Scientist: The target is a bacterial TIGR02265 family protein: MNVKGTALAVLPIFIESKFGKEGLNKWLESLNTEAVALYQEANTIKLNQWYPLKESYLEPTAALCELFYDNDPKGAWEVGRFSADYALKGVYKAFVKMTSVSFFIKRASLLMTTYYQPSTMELKSSTYSQAVLHMTEFPEAHHLIESRIGGWIQRSLEIHGCKEVAVETTKSLADDDPHTEFILSWK

The starting minibinder is: MDKEKIRKLYEKLKSLDEKSQKKEIRKFLKETLSEEDFNNFINPDFMVDNMLELFKTYGADEIIKRLQ

Folding the sequences together gives this model.
Amino acid sequence: MNVKGTALAVLPIFIESKFGKEGLNKWLESLNTEAVALYQEANTIKLNQWYPLKESYLEPTAALCELFYDNDPKGAWEVGRFSADYALKGVYKAFVKMTSVSFFIKRASLLMTTYYQPSTMELKSSTYSQAVLHMTEFPEAHHLIESRIGGWIQRSLEIHGCKEVAVETTKSLADDDPHTEFILSWK
Amino acid sequence: MDKEKIRKLYEKLKSLDEKSQKKEIRKFLKETLSEEDFNNFINPDFMVDNMLELFKTYGADEIIKRLQ
Repeated sequence: MNVKGTALAVLPIFIESKFGKEGLNKWLESLNTEAVALYQEANTIKLNQWYPLKESYLEPTAALCELFYDNDPKGAWEVGRFSADYALKGVYKAFVKMTSVSFFIKRASLLMTTYYQPSTMELKSSTYSQAVLHMTEFPEAHHLIESRIGGWIQRSLEIHGCKEVAVETTKSLADDDPHTEFILSWK
Repeated sequence: MDKEKIRKLYEKLKSLDEKSQKKEIRKFLKETLSEEDFNNFINPDFMVDNMLELFKTYGADEIIKRLQ
């Protein structure tokens, strides 16, 4: 599978923001040869280019979880939350808040499929306080990727104005289920 | 964001089909935002769809009012 450069470029920004330059250097030292080549210099990653998912994205994400989060997938969740803050700022935040929650969730779920190739995500149901998303195609599914997606969804709903947002993964392609199921709830 | 540019965009969209409306909104974003903001960390098509939904729901005057 491939991942878009926009999803990669946030990783060093997140790490420096949370753990300082020393933490960033420690993470860079832990990376595989291909990943070091991408992340060592600020302008190497091209935002509209496709990169190999495992070497460029999954392994570097696992490394940050190992170094800073005791191998807890929560590290990927926090990257997801940070990514939403970074993407949905300024005038974009204002436009997002004007749409209905159901319209926003549908658009946000389709947006996720533009970062991963091949991938398919569907909004299965939406109410005033709950939604169900299914990821039905993702050949290299992994719990860390699902955690990052969950964090992005949670924070984007908070940015929209939802309160007490929970995102639960109840089925997973990484566990050989027929799809990944995210159950979203808010007050 | 420039209120008159939003109003002009809205008037232009009224006579266009959806495919052409999306093209005009995309052009508007590219011309209005810096190259970094237009291409950075967000898919432009996501914002095109959001803006089109807002114009269908509210129209230019209400959008301008809410962007204060």

Structures and outcomes alike are computer predictions, not laboratory measurements.

The first round is L33Q/D37E. Binder Leu33 rests against target Val91 and Tyr92, and binder Asp37 grazes that tyrosine. Does this cost us any binding?

Colleague: No, predicted binding holds about level. Gln33 only brushes target Tyr92, Glu37 has no lasting contact, and the binder shifts. New contacts elsewhere may offset the lost packing. The starting design remains the current lead.

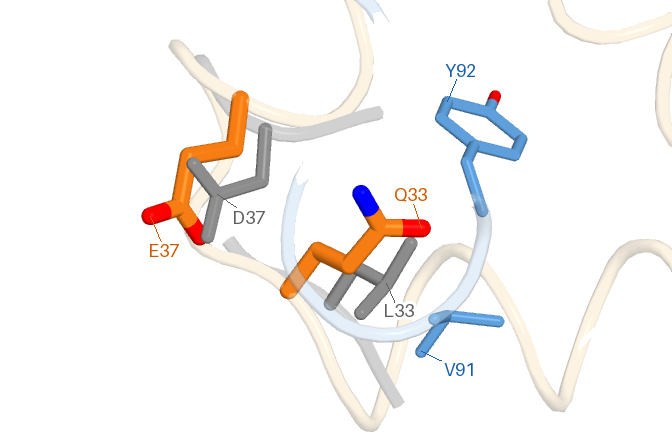
L33Q/D37E beside target Val91 and Tyr92, with old side chains gray, new ones orange and target residues blue. Only one of the repeated predictions is pictured each time, with dashes for its possible hydrogen bonds; the description keeps to bonds found in a majority of the models.

Scientist: Binder Asn40 skims target Tyr86, while binder Phe46 lies against target Phe104, Arg107 and Leu111. Is N40Y/F46M an improvement or a regression?

Colleague: A predicted regression, so we keep neither change. The variant cannot be placed reliably on the target. Losing an aromatic ring from that largely nonpolar patch may hurt, but Tyr40 could also be responsible.

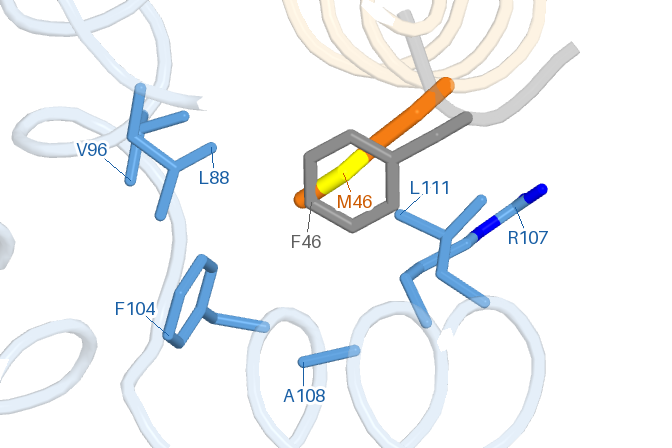
F46M near target Phe104, Arg107 and Leu111.

Scientist: How does I42L/F46N/R66E affect recognition? Besides Phe46, it replaces binder Ile42, which touches target Tyr92, and binder Arg66, which touches target Met98.

Colleague: Recognition is predicted to suffer, and the current lead stays. No dependable binding arrangement emerges, though polar asparagine seems a poor match for target Phe104 and Leu111.

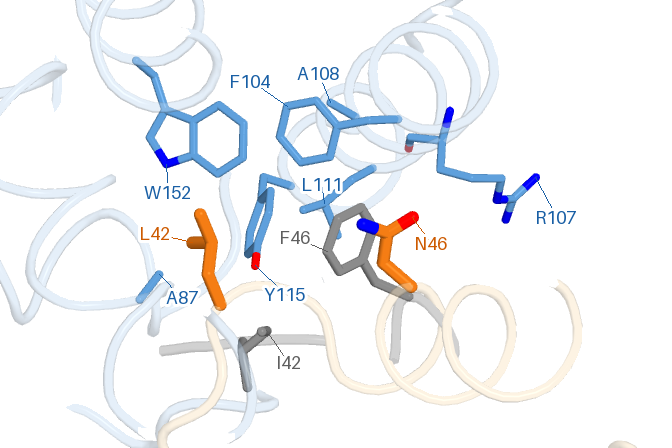
I42L/F46N laid onto the earlier design's pose, near target Phe104, Leu111 and Tyr115.

Scientist: Binder Phe41, in a loop, meets target Ala9, Ile13 and Tyr86. Binder Leu67, in helix 5, meets target Phe95 and Met98. Would F41I/L67K outcompete the current lead?

Colleague: No, it is expected to lose, and its placement is uncertain. Lysine would bring charge to a greasy contact and isoleucine removes a ring, so either might be costly.

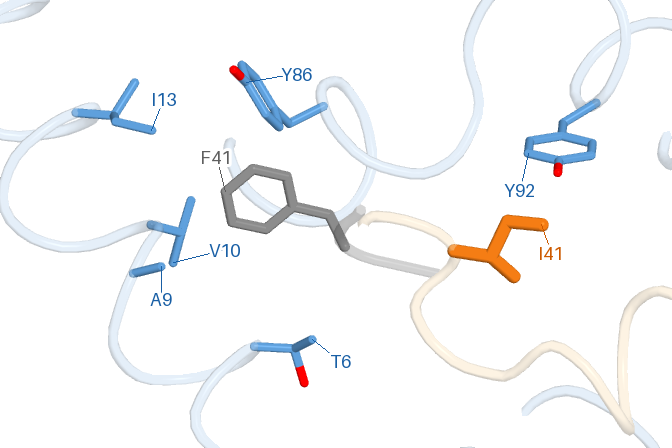
F41I laid onto the earlier design's pose, near target Ala9, Ile13 and Tyr86.

Scientist: F41L/F46H/E53Q replaces both of those binder phenylalanines, plus Glu53, which leans on target Phe103. Does it cost us anything?

Colleague: Yes, predicted binding drops, so we leave it. The complex is too uncertain to read contacts from, but leucine and histidine may supply too little nonpolar surface.

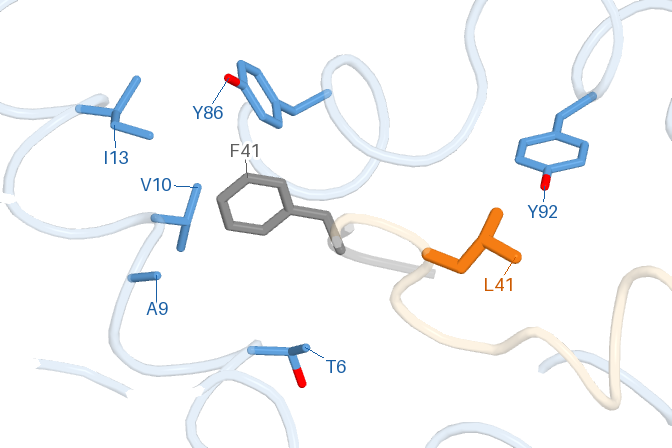
F41L overlaid on the earlier design's pose, with target Ala9, Ile13 and Tyr86.

Scientist: Binder Leu54 sits against target Phe95, Met98 and Thr99, and binder Tyr58 hydrogen-bonds to the backbone of that methionine. Is L54M/Y58W a step forward or back?

Colleague: A step back in the predictions, with no trustworthy placement. Tryptophan is bulkier and lacks tyrosine's hydroxyl, which might disrupt the hydrogen bond, although the two changes are not separated.

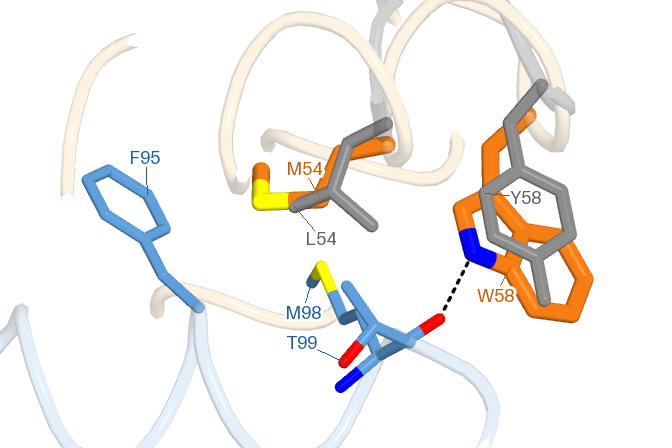
L54M/Y58W beside target Phe95, Met98 and Thr99.

Scientist: Help me understand what I42E/R66P does to recognition. The old binder residues touch target Tyr92 and Met98, respectively.

Colleague: Modelled recognition suffers, so we still hold the starting design. Without a reliable structure, I can only suggest that glutamate dislikes nonpolar surroundings or that proline disturbs helix 5.

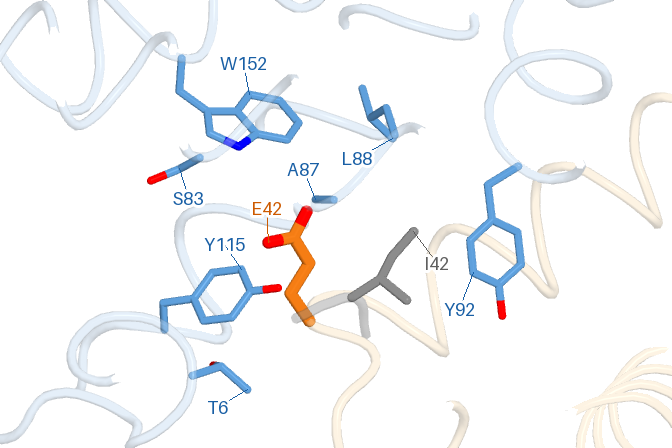
I42E laid onto the earlier design's pose, near target Leu88, Tyr92 and Trp152.

Scientist: In the binder's loop, Ile42 contacts target Tyr92, and Asn43 contacts target Leu111. Would I42P/N43G outcompete the current lead?

Colleague: Yes, plausibly, and by a large predicted margin. It becomes the current lead. Pro42 nestles against target Tyr92 and Val96, while Gly43 just grazes target Tyr92 and Tyr115. Binder Phe41 now sits among target Ala87, Leu88, Tyr115 and Trp152, and binder Glu36 and Asn39 reach target Leu47 and Asn48. Rigid proline followed by flexible glycine favors a turn, so the pair may reshape the loop to seat Phe41 better.

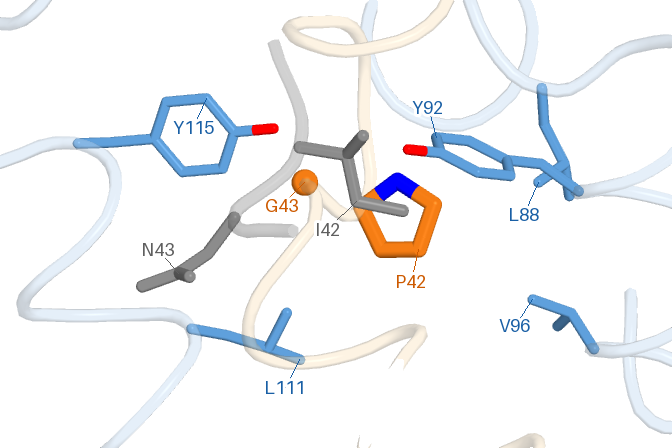
I42P/N43G near target Tyr92, Val96 and Tyr115, with the old binder laid onto the new pose.

Scientist: Binder Met1 touches target Val91, and binder Glu36 touches target Leu47. Binder Asn50 lies against target Phe95 and Phe103, hydrogen-bonding to the target's Thr99 and Phe95 backbone. Does M1I/E36V/N50L cost us binding?

Colleague: Yes, computed binding weakens, and the changes are dropped. Ile1 keeps its contact, but Val36 hardly reaches target Leu47. Leu50 packs against target Phe95, Val96, Thr99 and Phe103 without those hydrogen bonds, perhaps gaining too little to repay their loss.

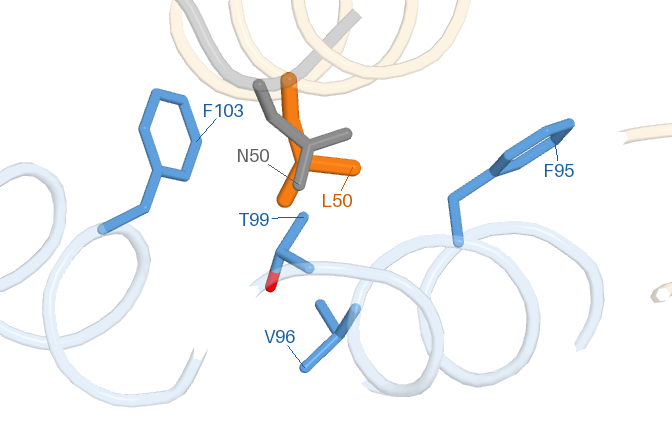
N50L among target Phe95, Val96, Thr99 and Phe103.

Scientist: F41I/N50F replaces the binder's ring beside target Tyr115 and Trp152, along with that hydrogen-bonding asparagine. Improvement or regression?

Colleague: A large predicted regression. The binder shifts, and Ile41 reaches only target Thr6 and Ala87, while Phe50 meets target Phe95, Val96, Phe103 and Arg107. Short, branched isoleucine probably cannot fill the aromatic pocket, though Phe50 may contribute too.

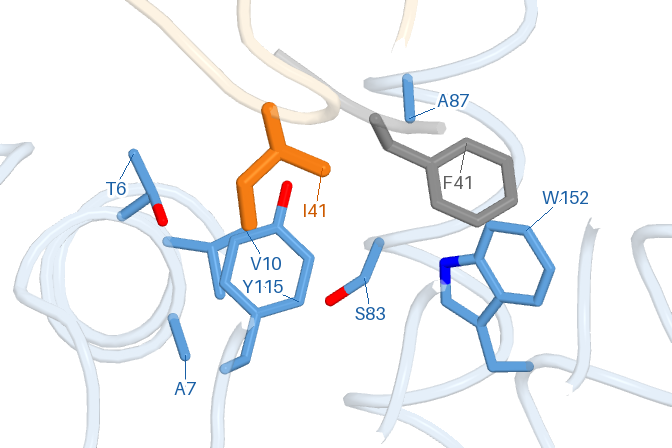
F41I with target Thr6, Ala87, Tyr115 and Trp152.

Scientist: How does recognition respond to F38V/F41L/D49S? Binder Phe41 fills that pocket, the backbone of binder Phe38 hydrogen-bonds to target Tyr92, and binder Asp49 forms a salt bridge with target Arg107.

Colleague: It is predicted to suffer badly. The binder moves, and neither Val38 nor Leu41 keeps a steady hold. Ser49 hydrogen-bonds to target Arg107 but cannot pair with its charge. Weakening several anchors together probably explains the drop.

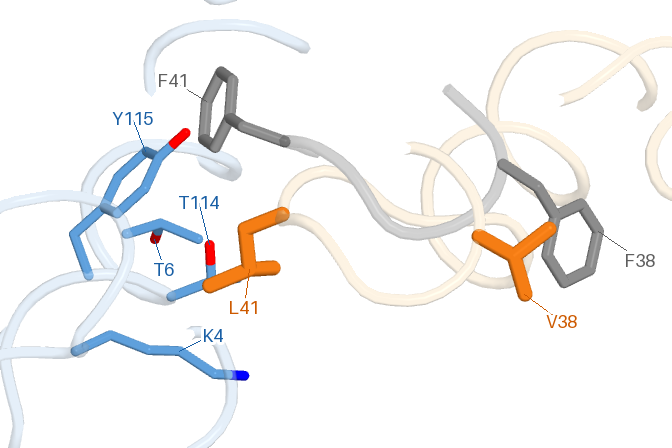
F38V/F41L near target Thr6, Thr114 and Tyr115, with the old binder laid onto the new pose.

Scientist: Would L33F/N50Y beat the current lead to the target? Binder Leu33 covers target Val91 and Tyr92, and binder Asn50 bonds to target Phe95 and Thr99.

Colleague: No, it is expected to lose heavily. Phe33 keeps the same partners, while Tyr50 spreads over target Val96, Thr99, Phe103, Phe104 and Arg107 and retains the threonine hydrogen bond. Those contacts alone do not explain the loss. Binder Glu36, Phe38 and Asn39 all lose interactions, however, so the added bulk may strain the fit elsewhere.

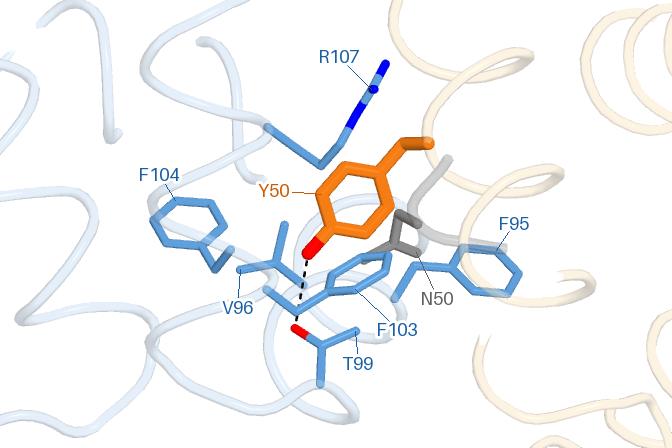
N50Y among target Val96, Thr99, Phe103, Phe104 and Arg107.

Scientist: Binder Asp37 grazes target Tyr92, binder Phe46 covers target Phe103, Phe104, Arg107 and Leu111, and binder Arg66 touches target Met98. Is there a cost to D37E/F46M/R66K?

Colleague: Yes, predicted binding falls. All three keep their partners, and Met46 even adds target Leu110, so the contacts offer no clear reason. Flexible methionine may simply pack less firmly than a ring.

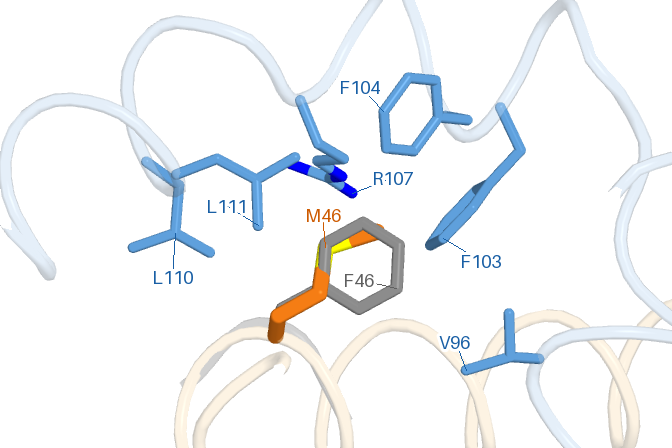
F46M beside target Phe103, Phe104, Arg107, Leu110 and Leu111.

Scientist: Binder Tyr10 rests on target Phe95, binder Leu29 skims target Tyr92, and binder Asp49 pairs with target Arg107. Is Y10V/L29V/D49E better or worse for binding?

Colleague: Far worse in the predictions, leaving the current lead in place. The binder shifts, neither valine holds a contact, and Glu49 loses the salt bridge despite keeping the charge. Valines are smaller and less suited to helices, so they may also loosen helices 1 and 2.

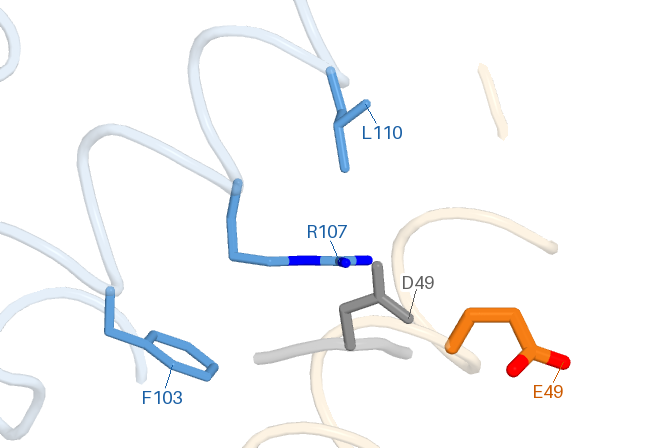
D49E near target Phe103, Arg107 and Leu110.

Scientist: I wonder what F46I/N50F/L54T does to recognition. Along binder helix 4, Phe46 covers the patch around target Phe104, Asn50 bonds to target Phe95 and Thr99, and Leu54 touches target Phe95, Met98 and Thr99.

Colleague: Predicted recognition improves, making this the current lead. Ile46 retains only target Leu111, while Phe50 covers target Val96, Thr99, Phe103, Phe104 and Arg107. Thr54 still meets target Phe95 and Met98. The earlier variants with larger residues at binder position 50 all kept Phe46 and Leu54, so smaller neighbours may make room for the ring. No single change can take the credit.

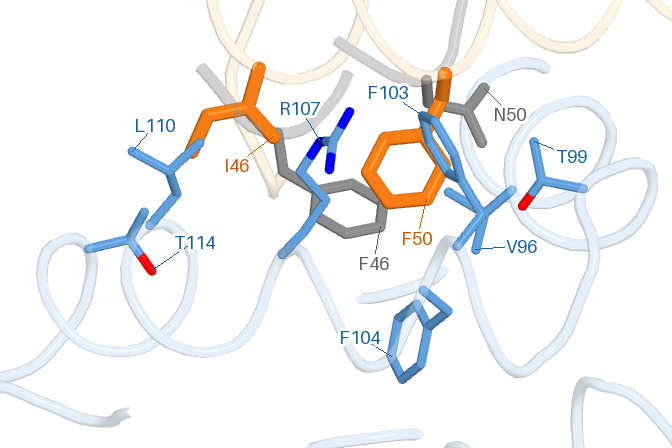
F46I/N50F beside target Val96, Thr99, Phe103, Phe104 and Arg107.

Scientist: Which design is best overall?

Colleague: The one carrying I42P/N43G/F46I/N50F/L54T, predicted to bind far better than the start through a confidently modelled interface: MDKEKIRKLYEKLKSLDEKSQKKEIRKFLKETLSEEDFNNFPGPDIMVDFMLETFKTYGADEIIKRLQ

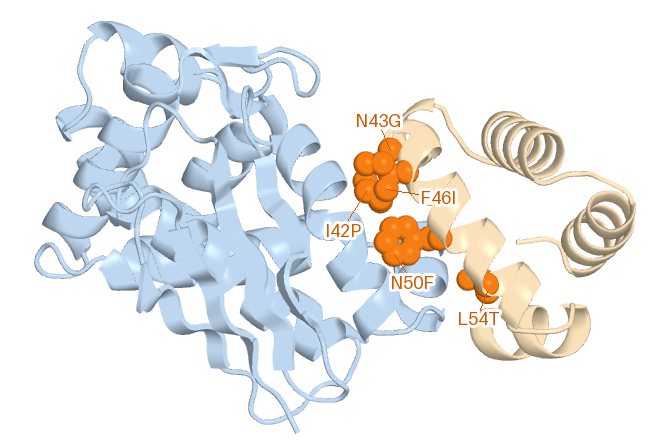
The whole final complex, with the target pale blue, the binder pale orange and side chains that differ from the start as orange spheres.

Scientist: What does this target want from a binder?

Colleague: The predictions favor a mostly nonpolar face with two aromatic anchors. One is binder Phe41, beside a Pro42 and Gly43 loop, reaching target Leu88, Tyr115 and Trp152. The other is binder Phe50 against target Phe103 and Phe104, flanked by the smaller Ile46 and Thr54. Binder Leu29, Leu33, Met47, Met51, Ile63 and Leu67 together cover target Val91, Tyr92, Phe95 and Met98. Polar links come from binder Asp49 to target Arg107, binder Tyr58 to the target's Met98 backbone, and the binder's Phe38 backbone to target Tyr92.

Because the changes come in groups, the warnings are tentative. On the binder, the predictions disfavor aliphatic replacements for Phe41, replacing Asp49, shrinking Tyr10 and Leu29, putting charge at 42 or 67, putting methionine or polar residues at 46, and enlarging position 50 while its neighbours stay bulky.